The target was D,D-heptose 1,7-bisphosphate phosphatase from Bacteroidota, or possibly one domain of it. Its binding site centred on the helical stretch from Pro116 to Phe124, with loops on either side and the helical residues Asn149 and Thr150 nearby. The binder was a 63-residue minibinder that faced this surface with its first two helices. All structures and binding outcomes here were computed, not measured.

Target sequence: MIPAFLKQINNTWTLFLDRDGVINKQIIGGYVSTPEECEFLPGVLDSLVFFSSIFKRIIVITNQQGVGIGIMTEADLTIVHNHMIEVINKVGSNLDAIYYCTDRAETLDNCRKPSPFMAQKAIFDFPDIDLAKSIMVGDSLCDIEFGNNTGMKTIFTGSDYVDNQAASMADFKVKSLFELKTIIEKL

Starting binder: MSDDDEAIIEQLARFARRLGEPITAEQAYVILENIARQYGIEDEEELRRLFERFKREHRFFRD

Predicted structure:
Amino acid sequence: MIPAFLKQINNTWTLFLDRDGVINKQIIGGYVSTPEECEFLPGVLDSLVFFSSIFKRIIVITNQQGVGIGIMTEADLTIVHNHMIEVINKVGSNLDAIYYCTDRAETLDNCRKPSPFMAQKAIFDFPDIDLAKSIMVGDSLCDIEFGNNTGMKTIFTGSDYVDNQAASMADFKVKSLFELKTIIEKL
Amino acid sequence: MSDDDEAIIEQLARFARRLGEPITAEQAYVILENIARQYGIEDEEELRRLFERFKREHRFFRD
Repeated sequence: MIPAFLKQINNTWTLFLDRDGVINKQIIGGYVSTPEECEFLPGVLDSLVFFSSIFKRIIVITNQQGVGIGIMTEADLTIVHNHMIEVINKVGSNLDAIYYCTDRAETLDNCRKPSPFMAQKAIFDFPDIDLAKSIMVGDSLCDIEFGNNTGMKTIFTGSDYVDNQAASMADFKVKSLFELKTIIEKL
Repeated sequence: MSDDDEAIIEQLARFARRLGEPITAEQAYVILENIARQYGIEDEEELRRLFERFKREHRFFRD
């Protein structure tokens, strides 16, 4: 039941996280466009403190089409991400990078997950990343496909009822980052 | 000549085009290694032949 790779995590492993629905609450039918709209999910900050103690680095990979469709500016997104970084730093954790793609879904050669582009950019910036010693945590099919396309281990946090294909394709399932912390902590 | 070889080279070219900044040969080779591993290719001689083909077919490096 507990996959072997969870027991192998150490300071040579990289944690890749989706943002919306994994770190912060997703806005149904909208986008997080201000710091006030960014609500961390229960237990996530404590979980990030724990993860920073066992992984070499924590990297966020997020599709942010709201910029591409003009609902928010890239400057707005930067303000949101700076707020998230400040809050995470204040509790004693860190994010080593945030990668985002502002393309609309229909853009040719777009950088959106499941495209491997943002993982390749992470390797470009951090050449010591070994994707075979990496975990992608996400709440949707595009996250699981992204992890599979790049050779990472995958953990699904979404609902089996909503997205059973993602649940069946992932290497492991948890309800939240907090549950993942609780599981890894006891190994 | 394989379909995998073409896919690997095209994927590297797409990354370099989208990157939006200069890429060195050393950086491109690291990305090539990562792409090729997804196709089961880890042999150094095979990787070097793929990279030489990439360099001939795509001109992303300064001159």

Each mutant was made from the best design so far, called the parent, and compared with it.

The first change was Asp5Gln, early in binder helix 1, where the aspartate had no lasting contact with the target. It likely left the binder neither tighter nor looser than the parent. The glutamine did not engage the target either, so the lost negative charge presumably mattered little. The starting design remained the parent.

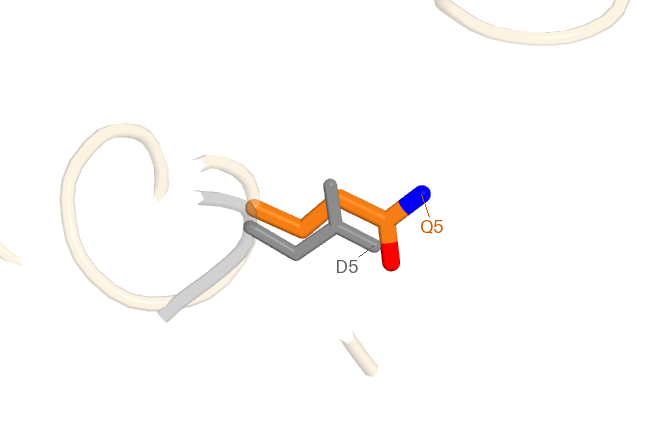
Asp5Gln, with no target residue near enough to draw; close-ups show the old side chain in gray, the new one in orange and target residues in blue. Only one of the repeated predictions is pictured each time, with dashes for its possible hydrogen bonds; a bond that most other predictions lack is treated as absent in the text.

Gln38Val changed a helix 2 residue that had rested against target Thr150 and hydrogen-bonded to the backbone of Gly151. In this mutant, the binder's predicted hold on the target was stronger. Valine gave up the hydrogen bond but lay against both Asn149 and Thr150. An exposed hydrogen bond competes with water and ties down a flexible side chain, so a compact nonpolar contact may have been worth more. This mutant became the parent.

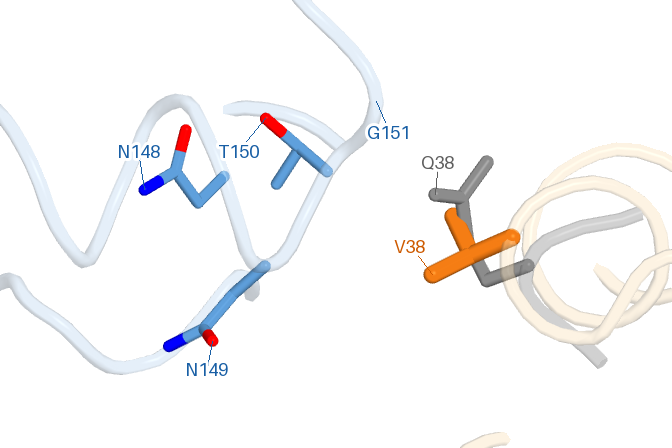
Gln38Val beside target Asn148, Asn149, Thr150 and Gly151.

Next came Gln27Leu, in helix 2, where the glutamine had leaned on target Phe124. Carrying it, the binder was probably a much weaker one than the parent. Leucine kept the Phe124 contact and reached Pro127, but binder Phe15 and Ile31 both lost touch with Phe124, and binder Arg17 lost a salt bridge to target Asp109. The branched side chain may have shifted how the helices sat around the ring, costing more than it added. The change was dropped.

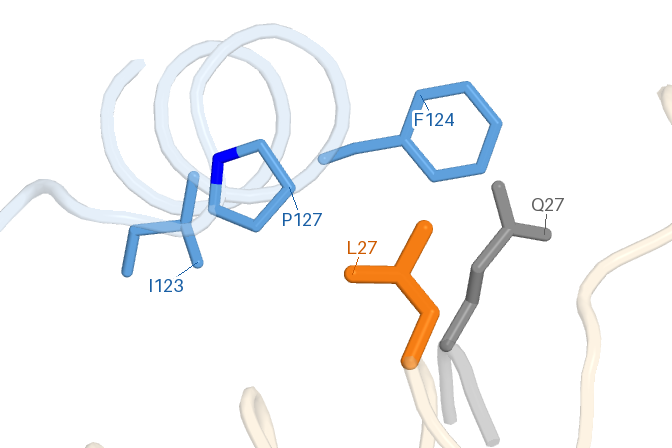
Gln27Leu with target Ile123, Phe124 and Pro127.

Leu19Met altered a helix 1 residue that had nestled against target Lys121 and Phe124. The binder's modelled grip loosened. Methionine met the same residues, although Glu21, in the adjoining binder loop, no longer touched Phe124. Leucine's shorter, branched shape probably fitted this spot better than a long, flexible chain, and it was retained.

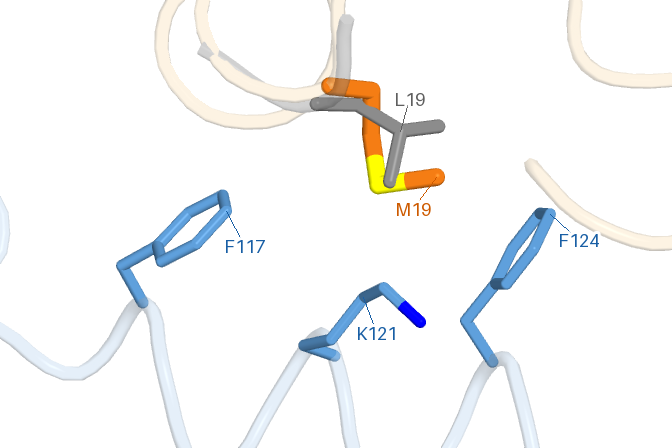
Leu19Met with target Phe117, Lys121 and Phe124.

Gln11Asn shortened a helix 1 side chain that, in the parent, touched target Pro116 and hydrogen-bonded to Gln120. In predicted binding, the mutant roughly matched the parent. Asparagine preserved the hydrogen bond and lost the proline contact, which suggested that the latter contributed little. The parent stayed as it was.

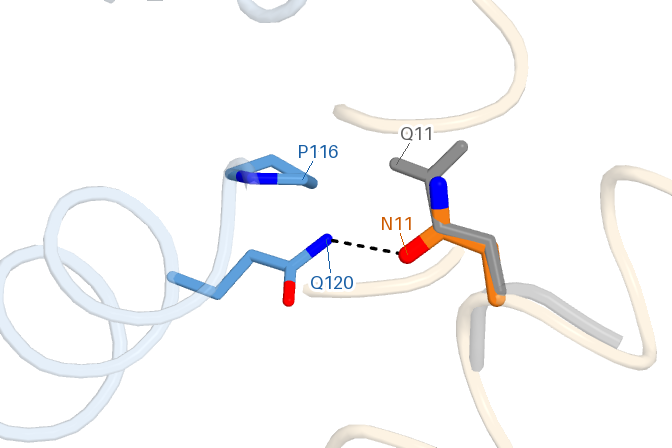
Gln11Asn near target Pro116 and Gln120.

Phe15His replaced the helix 1 ring that sat among target Phe117, Gln120, Lys121 and Phe124. The computed affinity trailed the parent's by a wide margin. No reliable bound arrangement emerged, so the histidine's contacts could not be read. Histidine is aromatic but smaller and more polar, and likely made a poor partner for the target's phenylalanines and the hydrocarbon stems of its glutamine and lysine. It was not kept.

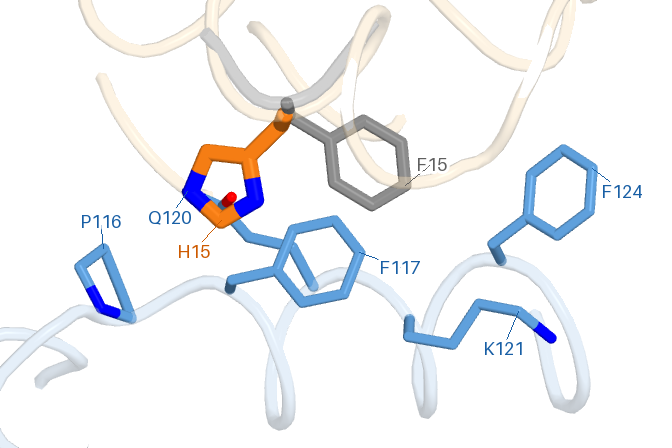
Phe15His laid onto the parent's pose, with target Pro116, Phe117, Gln120, Lys121 and Phe124.

Phe15Val put a small, branched hydrocarbon in place of the same ring between target Phe117 and Phe124. This likely made the binder far looser than the parent. Again the complex could not be modelled with confidence. Nonpolar character alone was evidently not enough, perhaps because valine could not span the surface that the ring had covered. The change was set aside.

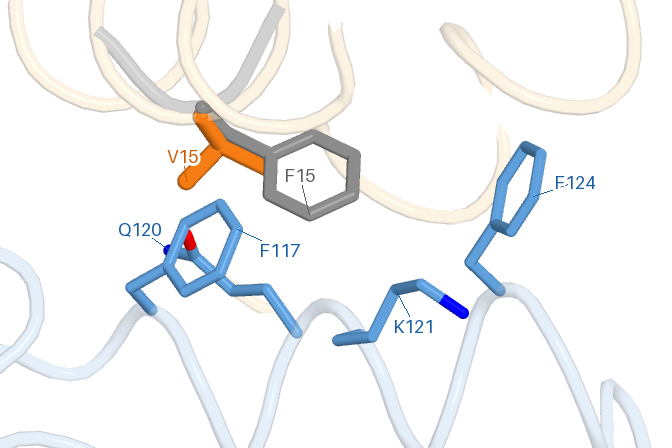
Phe15Val superimposed on the parent's pose, with target Phe117, Gln120, Lys121 and Phe124.

Phe15Ser exchanged that ring, with its contacts along the target helix, for a short hydroxyl-bearing side chain. In this mutant, the predicted hold was much weaker. Its placement on the target was also uncertain. Serine offered neither bulk nor a greasy surface, and together the replacements suggested that position 15 needed both. Phenylalanine stayed.

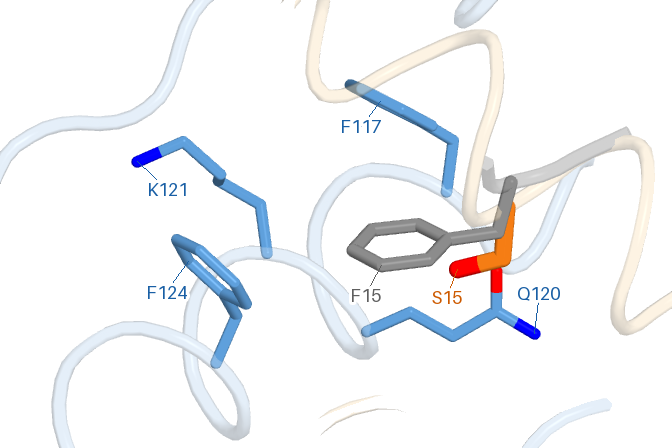
Phe15Ser placed in the parent's pose, with target Phe117, Gln120, Lys121 and Phe124.

Ile31Val trimmed a helix 2 residue that had pressed against target Gln120, Ile123 and Phe124. With it, the binder was probably weaker than the parent. Valine reached only Gln120, and a new contact between binder Val30 and target Pro127 did not make up the difference. Isoleucine's extra carbon appeared necessary to reach the hydrophobic Ile123 and Phe124, so the parent was kept.

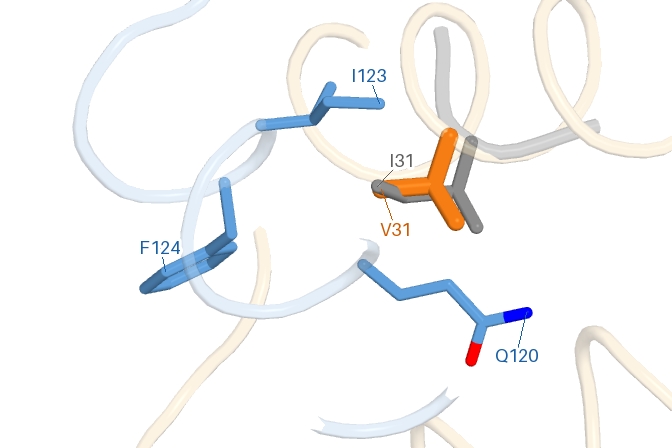
Ile31Val facing target Gln120, Ile123 and Phe124.

Val30Ala changed the neighbouring helix 2 residue, which in the parent only grazed target Ile123. The modelled grip tightened. Alanine settled against Pro127, binder Gln27 gained a hydrogen bond to the backbone of target Phe124, and binder Asn34 now both touched target Leu131 and hydrogen-bonded to its backbone. The salt bridge from binder Arg17 to target Asp109 was lost. The smaller side chain may have let helix 2 seat more closely, and alanine also favors helix formation more than valine does. This mutant, carrying Val30Ala/Gln38Val, became the parent.

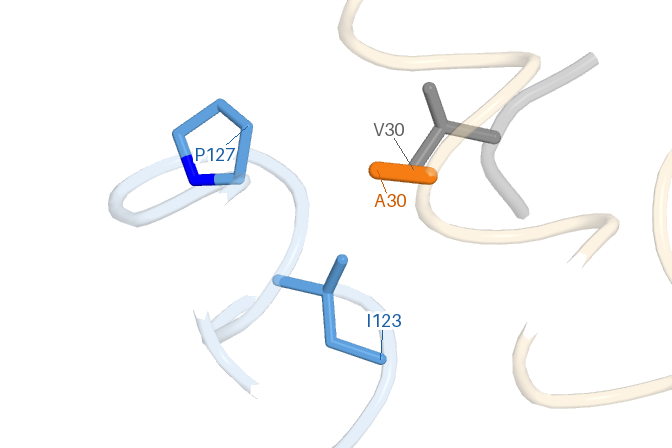
Val30Ala next to target Ile123 and Pro127.

Gln27Val returned to the helix 2 glutamine, which now hydrogen-bonded to the backbone of target Phe124 as well as resting against that residue. In predicted binding, the mutant underperformed the parent. Valine still touched Phe124 but could not form the hydrogen bond, and binder Ala30 came away from target Pro127. The missing bond could not be the whole explanation at this position, since leucine had fared badly against a parent that lacked it. Both results suggested that a slender, polar-tipped chain suited this spot better than a branched hydrocarbon. Glutamine was retained.

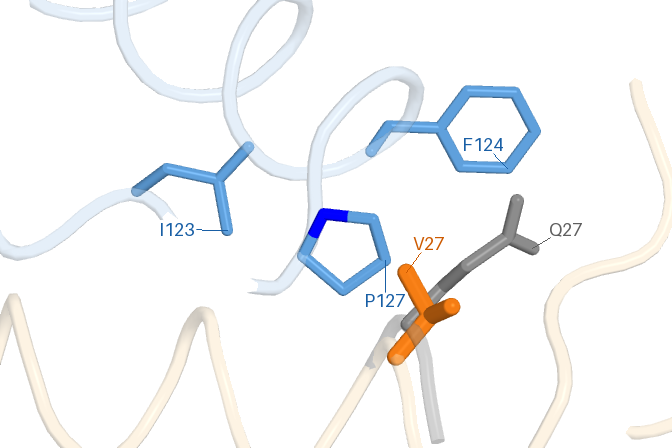
Gln27Val with target Ile123, Phe124 and Pro127.

Ile31Tyr introduced a phenol ring where the helix 2 isoleucine had met target Gln120, Ile123 and Phe124. The expected affinity fell far below the parent's. The prediction gave no trustworthy binding geometry. Tyrosine was probably too large for the space between the helices, which, taken with the valine result, pointed to a narrow size preference. The change was discarded.

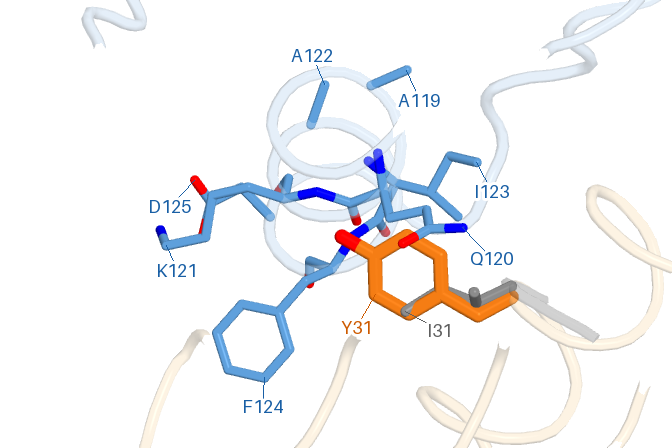
Ile31Tyr overlaid on the parent's pose, with target residues Ala119 through Asp125.

Leu19Asp placed a carboxylate at the helix 1 position that lay against target Lys121 and Phe124. It likely made the binder much looser than the parent. No dependable model of the complex was obtained. Although a nearby lysine might seem to invite an acid, leucine had probably been covering the lysine's hydrocarbon stem and the face of the ring, where a charge would be costly to bury. Like methionine, aspartate lacked leucine's particular nonpolar shape, and it was not adopted.

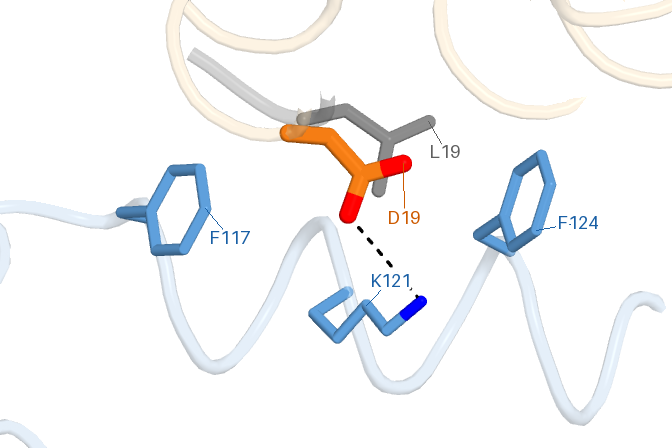
Leu19Asp with target Phe117, Lys121 and Phe124.

Arg48Leu was a change in helix 3, at a residue with no persistent target contact. In this mutant, the computed hold was essentially unchanged. Leucine also stayed clear of the target, which presumably explained why swapping a charge for a hydrocarbon had so little effect. The parent carried on unaltered.

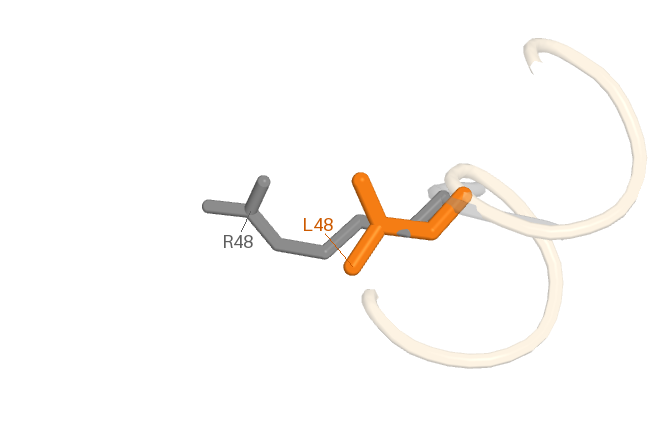
Arg48Leu, with no target residue close enough to be drawn.

Arg18Lys replaced a helix 1 residue that had formed a salt bridge with target Asp103 and lain along Cys111 and Phe117. Carrying it, the binder was probably about as strong as the parent. Lysine kept the Cys111 and Phe117 contacts and traded the salt bridge for a hydrogen bond to the backbone of Asp109. A long stem with a positive tip seemed sufficient, whichever polar partner it found. Arginine stayed.

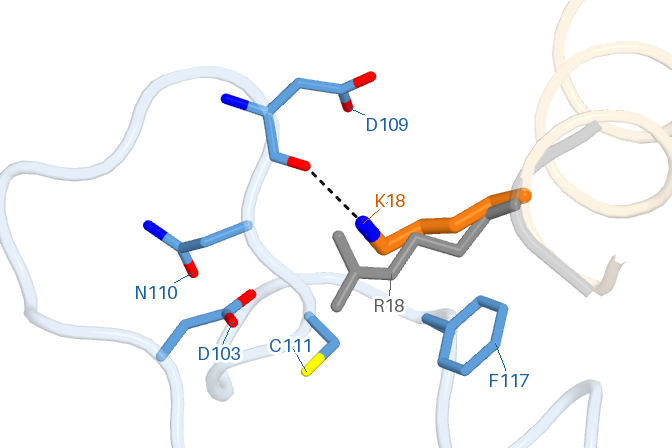
Arg18Lys among target Asp103, Asp109, Asn110, Cys111 and Phe117.

The best design overall was Val30Ala/Gln38Val. It was predicted to bind far better than the starting design, and its interface was modelled with confidence.

Final binder: MSDDDEAIIEQLARFARRLGEPITAEQAYAILENIARVYGIEDEEELRRLFERFKREHRFFRD

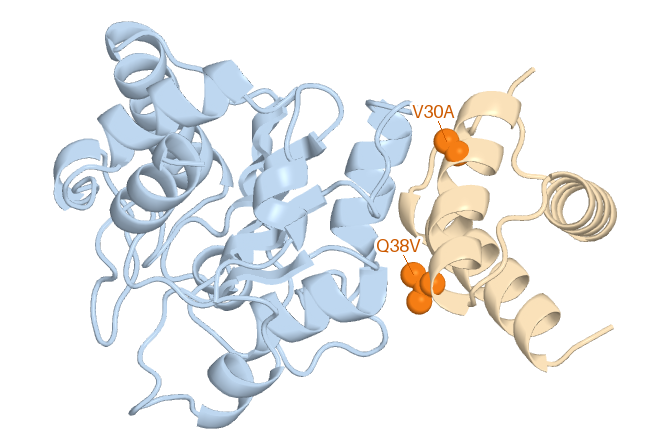
The final complex, with the target in pale blue, the binder in pale orange and the changed side chains, Ala30 and Val38, as orange spheres.

The predictions favored a closely fitted nonpolar cluster around target Phe117, Ile123 and Phe124. On the binder, that meant a large hydrophobic ring at position 15, leucine at 19 and isoleucine at 31, with Glu21 and Ile23 also bordering Phe124. Along helix 2 they favored glutamine at 27, able to reach the Phe124 backbone, a small residue at 30 beside target Pro127, and a compact nonpolar one at 38 against target Thr150.

Polar contacts surrounded this cluster. Position 18 accepted either long, basic side chain, position 11 accepted either amide, and positions 5 and 48, away from the target, tolerated the changes tried. In the final model, binder Arg14 and Arg37 paired with target Asp109 and Asp130, and binder Asn34 hydrogen-bonded to the backbone of target Ile129 and Leu131, although these binder residues were never varied. The predictions argued against shrinking Phe15 or making it polar, putting a flexible or acidic chain at 19, going smaller or much larger at 31, and placing a branched hydrocarbon at 27.